# Editing a minibinder against a transposase zinc-binding protein

The target was a transposase zinc-binding domain-containing protein from Actinobacteria bacterium 13_2_20CM_2_71_6.

Target sequence: MTGGFSGDTAAVNPIAEIFDFAGQVTGQPPTRVEIQLAVRAVCVHAAESWQHGMFCANCHVRFPCRLHRWGCRVLAAAGWSEETVAAVCADFRRTGCPPWELPPTESGTA

Starting binder: PSPQDQEDIKVMIKIFRRMIKVLNKMGTPYQKRVGRILKKRVRRLIRILENDPNANLNRILDEIMGLLTEIDELADSQ

The predicted pose of the binder on its target:
């Protein structure tokens, strides 16, 4: 066997590299762009309650989906508590007002 | 978007380009088709950044979210 999987076109998952870049690969704080994307991710891919569990509102897979988890990691790296993330998601789901255009309240609110 | 935001977006675009190249080179026929669609979306982002430095940041970030969503769907399908 010349490799673990012997396939000549498969067995590589390059997509996982994209979701590793914000938290593990750099070790640096997330950029403003990444934070704004993360807020979109957690809010758009929020939980929906169904009879047999919680599912992602956008992807329709079991909650949390990969994008929601990625967004949470980015926001945690930016100093957001889990409570803050949950409150932002709940407020977005209740009101429909996109929070991702606003900086965090303590960052000068401009 | 600010100059810093533009630079940060360009870094993300480089990552998307790398992934698209892998999909096109080593992917299944489905992954190659998705790679071509993502390439068109990435080219549109680049055009916006190059031709309209005052482009609405929300429009750009919405396009990037769409890219991330399609990439995630591909990852789920394996």
């Amino acid at each position: 066997m010349t490799g673990g999987f012997s396939g000549d076109t498969a067995a590589v998952n390059p997509i996982a590299e994209i979701f590793d870049f914000a938290g593990q690969v750099t070790g640096q704080p997330p950029t403003r762009v990444e934070i704004q994307l993360a807020v979109r991710a957690v809010c758009v891919h929020a939980a929906e309650s169904w009879q047999h569990g919680m599912f992602c509102a956008n992807c329709h897979v079991r909650f949390p989906c990969r994008l929601h988890r990625w967004g949470c990691r980015v926001l945690a790296a930016a100093g957001w508590s889990e409570e803050t993330v949950a409150a932002v998601c709940a407020d977005f789901r209740r009101t429909g007002c996109p929070p991702w255009e606003l900086p965090p309240t303590e960052s000068g609110t401009a | 978007p600010s100059p810093q935001d533009q630079e940060d977006i360009k870094v993300m675009i480089k990552i998307f380009r790398r992934m698209i190249k892998v999909l096109n080179k080593m992917g299944t026929p489905y992954q190659k088709r998705v790679g071509r669609i993502l390439k068109k979306r990435v080219r549109r982002l680049i055009r916006i950044l190059e031709n309209d430095p005052n482009a609405n940041l929300n429009r750009i970030l919405d396009e990037i979210m769409g890219l991330l969503t399609e990439i995630d769907e591909l990852a789920d399908s394996q």

Every structure and binding outcome here was computed, and nothing was measured.

## Trial 1: L61Y/D72K

The starting binder served as the reference, the best design so far. In its third helix, L61 lay against target Q36, L37 and R40, while D72 touched target F19 and L67 and formed a salt bridge with R66. Here L61Y/D72K sharply lowered predicted binding and was dropped. No reliable pose emerged. Tyrosine may have been too bulky, or lysine may have repelled R66.

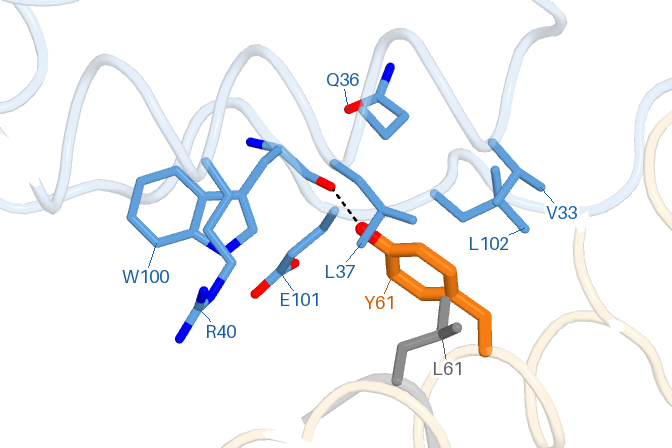
L61Y near target Q36, L37 and R40, with the old side chain gray, the new one orange and target residues blue. Throughout, dashed lines are the polar contacts of just the one model drawn; the description keeps to bonds found in a majority of the models.

## Trial 2: V22F

V22, in the binder's first helix, rested on target P14. The V22F variant was predicted to bind about as strongly and was not kept. Phenylalanine met the same proline, while binder I15 lost target F21. The larger ring apparently found no extra partner.

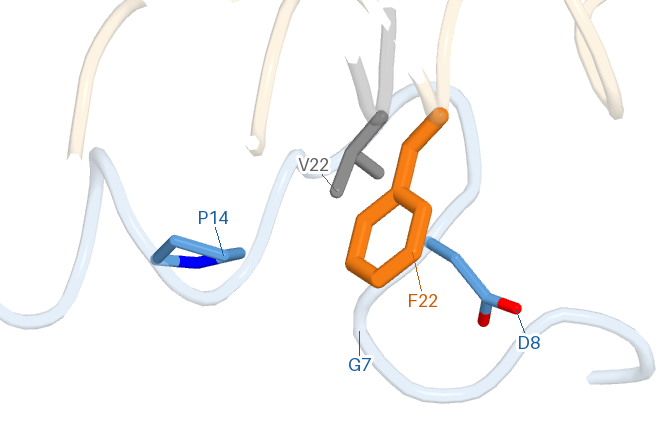
V22F beside target P14.

## Trial 3: I15V

Binder I15, in helix 1, touched target I18 and F21. What I15V did, basically, was leave predicted binding as it was, so isoleucine stayed. Valine reached both residues, suggesting that the extra carbon was dispensable.

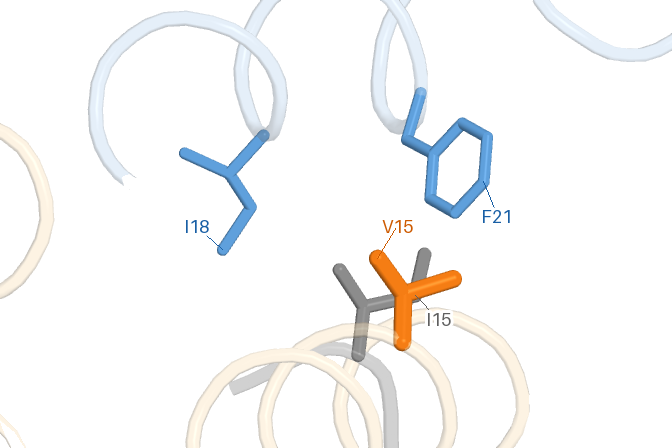
I15V with target I18 and F21.

## Trial 4: N58D

Binder N58, in helix 3, hydrogen-bonded to target R40 and touched E101. Scoring N58D suggested essentially unchanged binding, and the reference stood. Aspartate formed a salt bridge with R40 but left E101, and binder I15 lost target I18. The gain and losses may have cancelled.

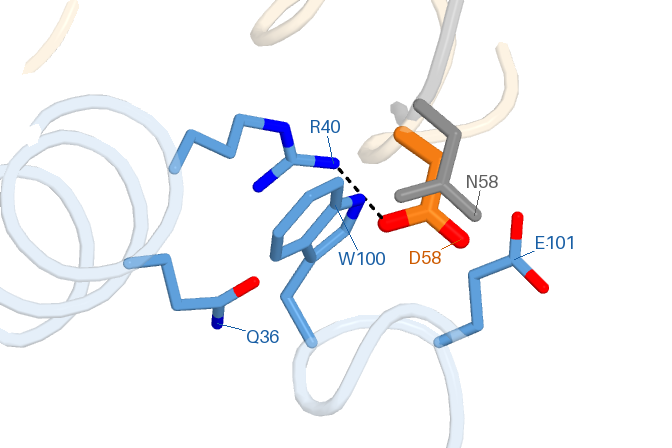
N58D near target R40 and E101.

## Trial 5: L61A/A75R

Binder L61 covered target Q36, L37 and R40, and A75, farther along helix 3, touched target I15. L61A/A75R impaired predicted binding and was discarded. Alanine only grazed leucine's former partners, while the new arginine put a positive charge against target R66. Lost packing, repulsion or both could have been responsible.

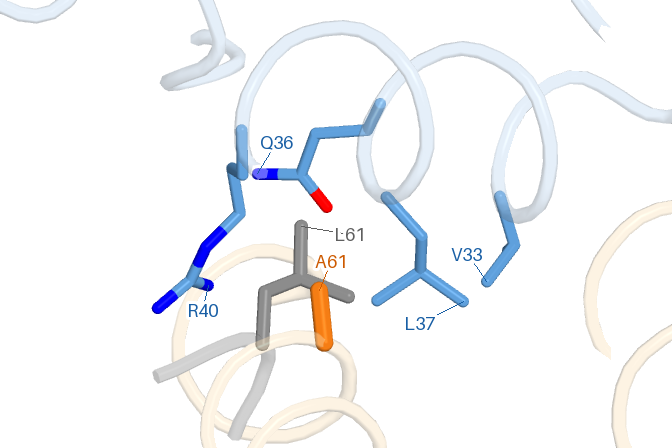
L61A facing target Q36, L37 and R40.

## Trial 6: D8N/M65E

Binder D8, in helix 1, touched target T31 and V33. M65, in helix 3, nestled among target L37, R40, A41 and L67. Here is what D8N/M65E did in the model: it greatly lowered affinity, so it was rejected.

Asparagine retained only T31. Glutamate made a salt bridge with R40 and a hydrogen bond to target H45, but gave up methionine's packing. Placing a charge in a largely nonpolar patch plausibly cost more than those bonds returned, though neither edit was tested alone.

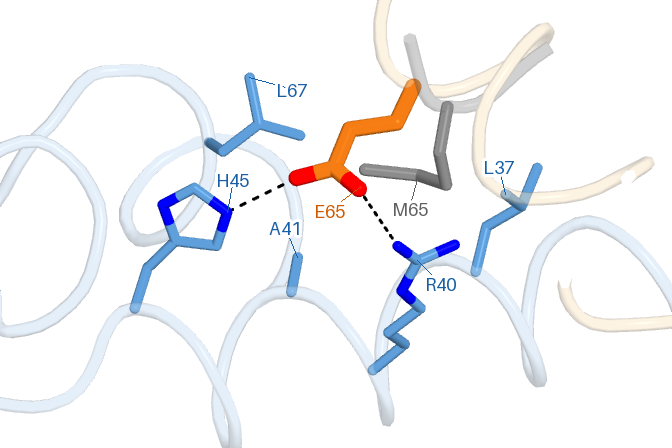
M65E among target L37, R40, A41, H45 and L67.

## Trial 7: D8Q/M19W

In binder helix 1, D8 contacted target T31 and V33, and M19 lay on target P14, I15 and I18. Here D8Q/M19W kept predicted binding steady, and neither edit was retained.

Glutamine hydrogen-bonded to target T31 and E34 and reached F21. Tryptophan covered target V12 and P14 but left both isoleucines, and binder I9 and V22 lost their partners. The pair seemed to exchange contacts without a net gain.

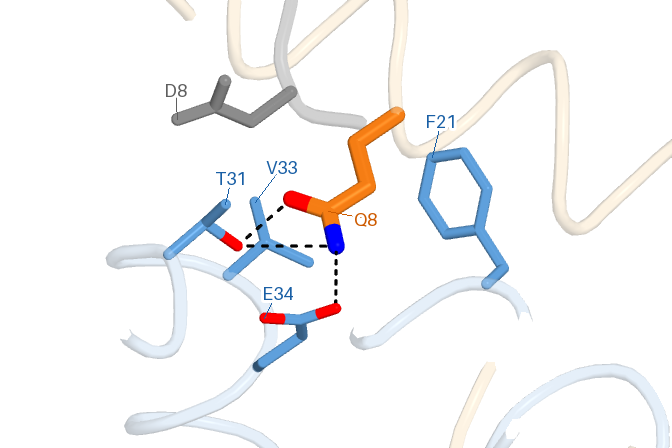
D8Q with target F21, T31, V33 and E34.

## Trial 8: I71V

Binder I71, in helix 3, touched target I15 and I18. The I71V variant was expected to bind about as strongly, leaving the reference unchanged. Valine held only I15, so the contact with I18 probably contributed little.

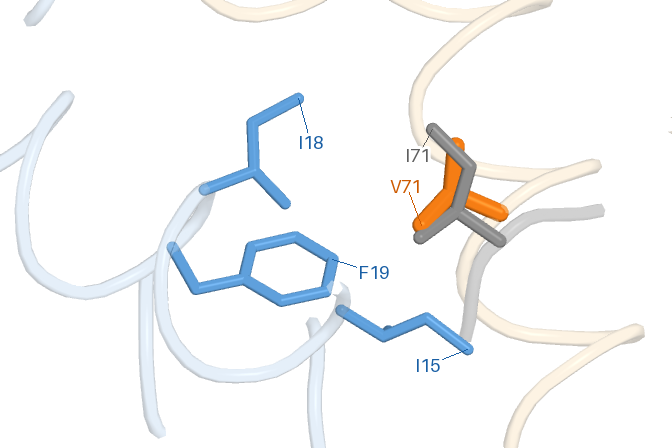
I71V near target I15, I18 and F19.

## Trial 9: D62W/I64D

In binder helix 3, D62 formed a salt bridge with target R40, and I64 leaned on target L37. What D62W/I64D did was severely reduce predicted binding, and it was abandoned. The model could not place the variant with confidence. Removing a charge pair and putting an acid beside a leucine were both plausible causes.

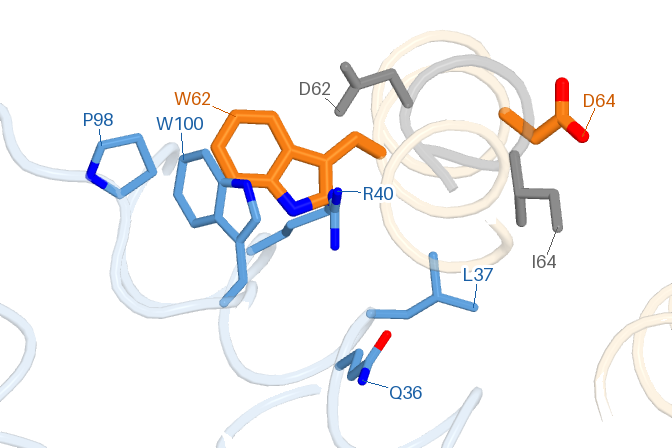
D62W/I64D laid onto the earlier design's pose, near target L37, R40 and W100.

## Trial 10: F16L

Binder F16, in helix 1, touched target I18. Scoring F16L suggested better binding, and this variant became the reference.

Leucine made no lasting target contact. Binder D72 gained a backbone hydrogen bond with target R66, while binder D5, I15 and I71 each lost some packing. These contacts did not readily explain the gain, although a smaller side chain may have let the helices settle differently.

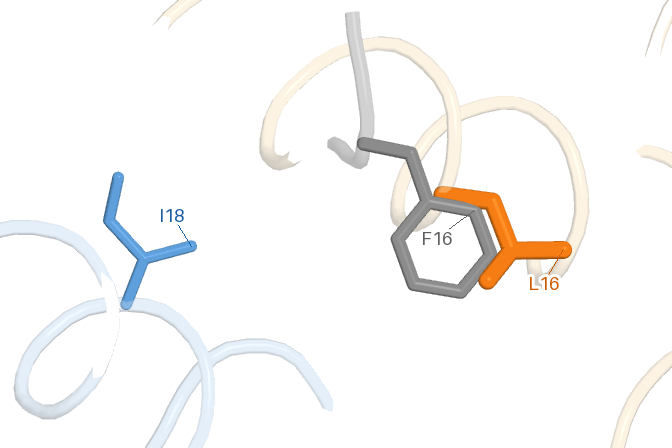
F16L beside target I18.

## Trial 11: V22F/M65I

In the new reference, binder V22 touched target P14 and I15, and M65 touched target R40, A41 and L67. V22F/M65I made little difference to predicted binding and was set aside. Phenylalanine kept valine's partners, and isoleucine traded L67 for L37. Set beside the glutamate variant, this suggested that nonpolar character mattered more than exact shape at position 65.

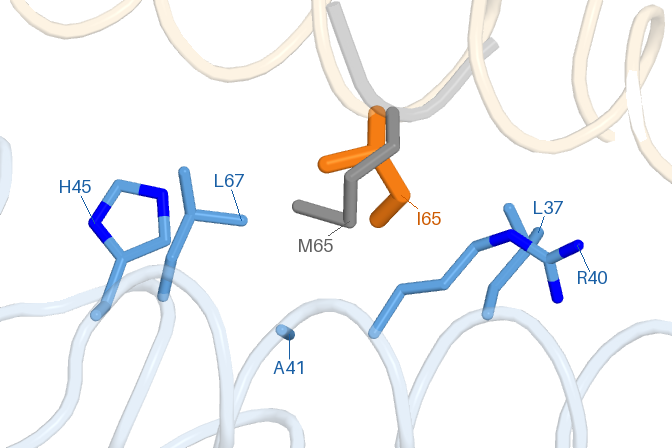
M65I among target L37, R40, A41 and L67.

## Trial 12: D8S/L23M

In binder helix 1, D8 met target T31 and V33, and L23 met target I15. Here is what D8S/L23M did: it left modelled affinity about the same, so it was not adopted. Both replacements preserved those contacts, and serine added a hydrogen bond to T31. An acid seemed unnecessary at position 8 in this pose.

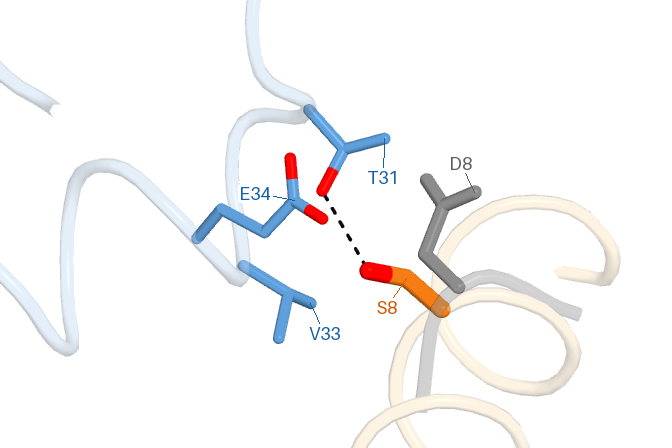
D8S near target T31, V33 and E34.

## Trial 13: E73D

Binder E73, in helix 3, only brushed target N58 and C59. Here E73D kept predicted binding steady, and glutamate stayed. The shorter acid had no consistent target contact, but there had probably been little to lose.

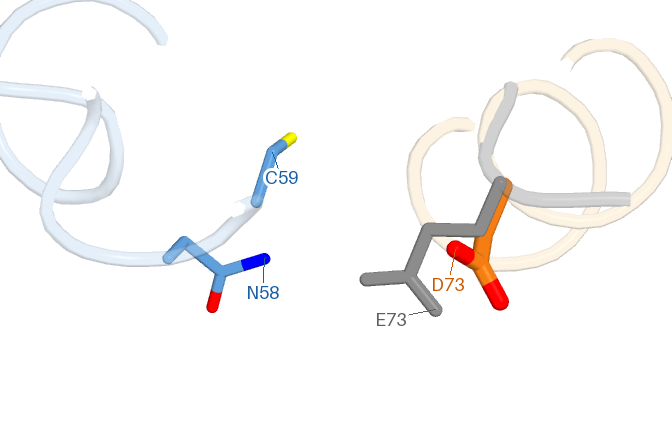
E73D near target N58 and C59.

## Trial 14: V11I

Binder V11, in helix 1, had no regular partner on the target. The V11I variant was predicted to bind about as strongly and was not carried forward. Isoleucine found no partner either, presumably because one more carbon could not close the gap.

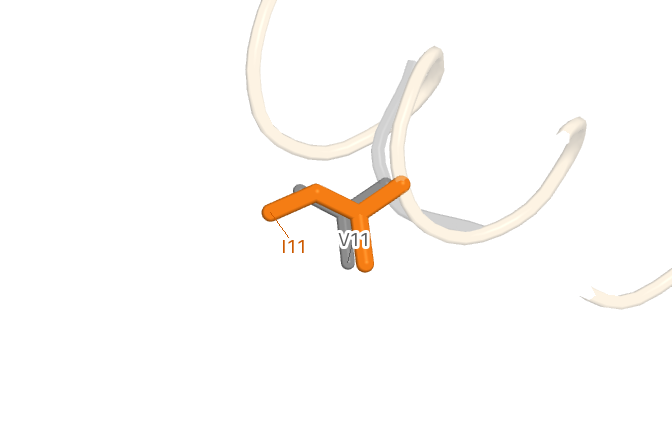
V11I, with no target residue close enough to be drawn.

## Trial 15: T69S

Binder T69, in helix 3, touched and hydrogen-bonded to target H45. What T69S did, basically, was leave computed binding where it was, so threonine remained. Serine preserved the bond without the packing, suggesting that the methyl group added little.

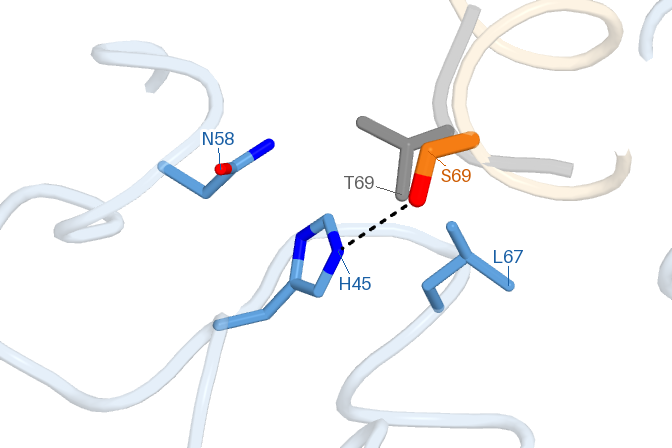
T69S beside target H45.

## Trial 16: D76N

Binder D76, near the end of helix 3, formed a salt bridge with target R66. Scoring D76N suggested about the same binding, and the reference held. Asparagine hydrogen-bonded to target N13 and R66, so the negative charge appeared replaceable.

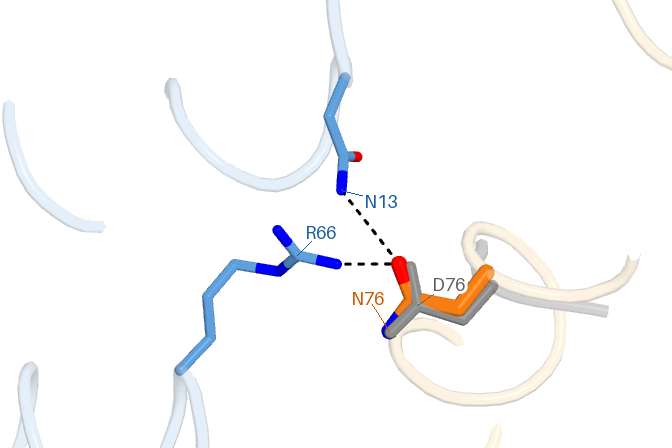
D76N with target N13 and R66.

## Trial 17: I37K/D76A

Binder I37, in helix 2, made no sustained target contact, while D76 paired with target R66. I37K/D76A improved predicted binding and joined F16L in the reference.

Neither new residue held onto the target, but the pose shifted. Binder D8 replaced D5 as the salt-bridge partner of target R32, binder Q4 packed against that arginine, and binder V11 reached target V33. Binder D8 also left target T31, and I9 left V33. The gain may have come from this reseating, which could not be assigned to either edit alone.

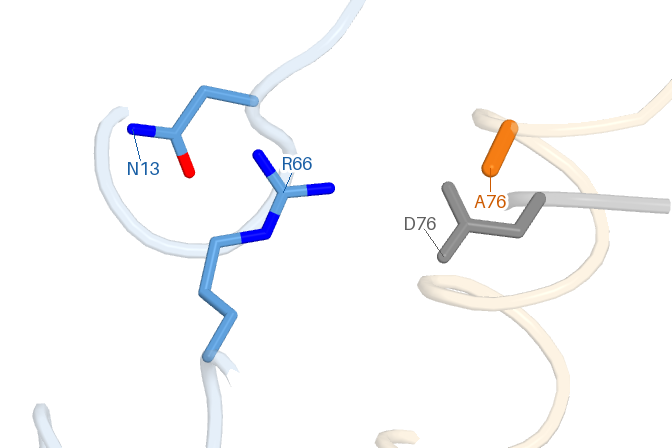
D76A near target N13 and R66.

## Trial 18: V11H/K25H

In binder helix 1, V11 now touched target V33, and K25 formed a salt bridge with target E17. Here is what V11H/K25H did: it lowered predicted affinity, and was dropped.

Neither histidine kept a stable target contact. The pose moved again, restoring the earlier pairing of binder D5 with target R32. Histidine is more polar than valine and usually uncharged, so the edits may have removed supports for the reference pose.

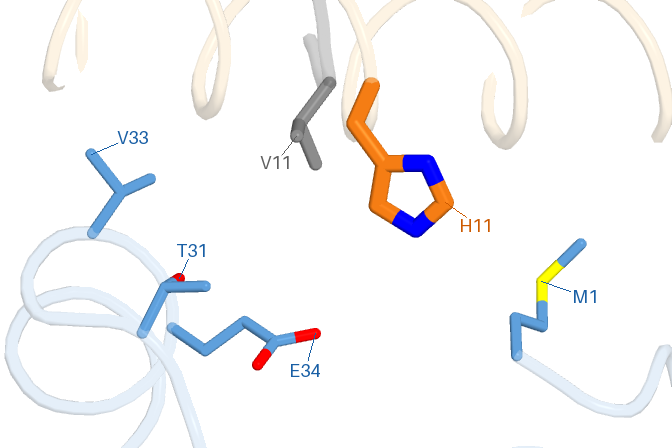
V11H near target T31, V33 and E34.

## The overall best design and what the predictions favored

The best design carried F16L/I37K/D76A. It had a confidently modelled interface and was predicted to bind far better than the starting binder.

Final binder: PSPQDQEDIKVMIKILRRMIKVLNKMGTPYQKRVGRKLKKRVRRLIRILENDPNANLNRILDEIMGLLTEIDELAASQ

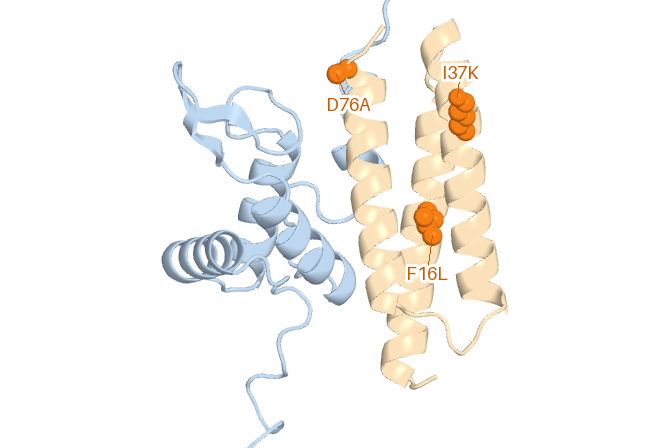
The final complex, with the target pale blue, the binder pale orange and the side chains that differ from the start as orange spheres.

The predictions favored a nonpolar face on binder helix 3, with L61, I64 and M65 covering the target surface around L37 and A41. Binder L68, I71 and A75, with I15, M19 and V22 from helix 1, covered the patch formed by target P14, I18 and F19. Binder V11 and M12 supplied nonpolar packing against target V33.

Complementary polar groups bordered this packing. Binder acids D8, D62 and D72 met target R32, R40 and R66, respectively. Binder K14 and R18 paired with target D20, and K25 with target E17. A hydroxyl at binder position 69 suited target H45.

Away from direct contact, the predictions favored leucine over phenylalanine at binder position 16, and K37 together with A76. Simply enlarging side chains or adding hydrogen bonds brought no clear benefit. The changes to avoid, all seen only in paired edits, were acids at binder positions 64 or 65, alanine or tyrosine at 61, tryptophan at 62, histidines at 11 and 25, and positive charges at 72 or 75 near target R66.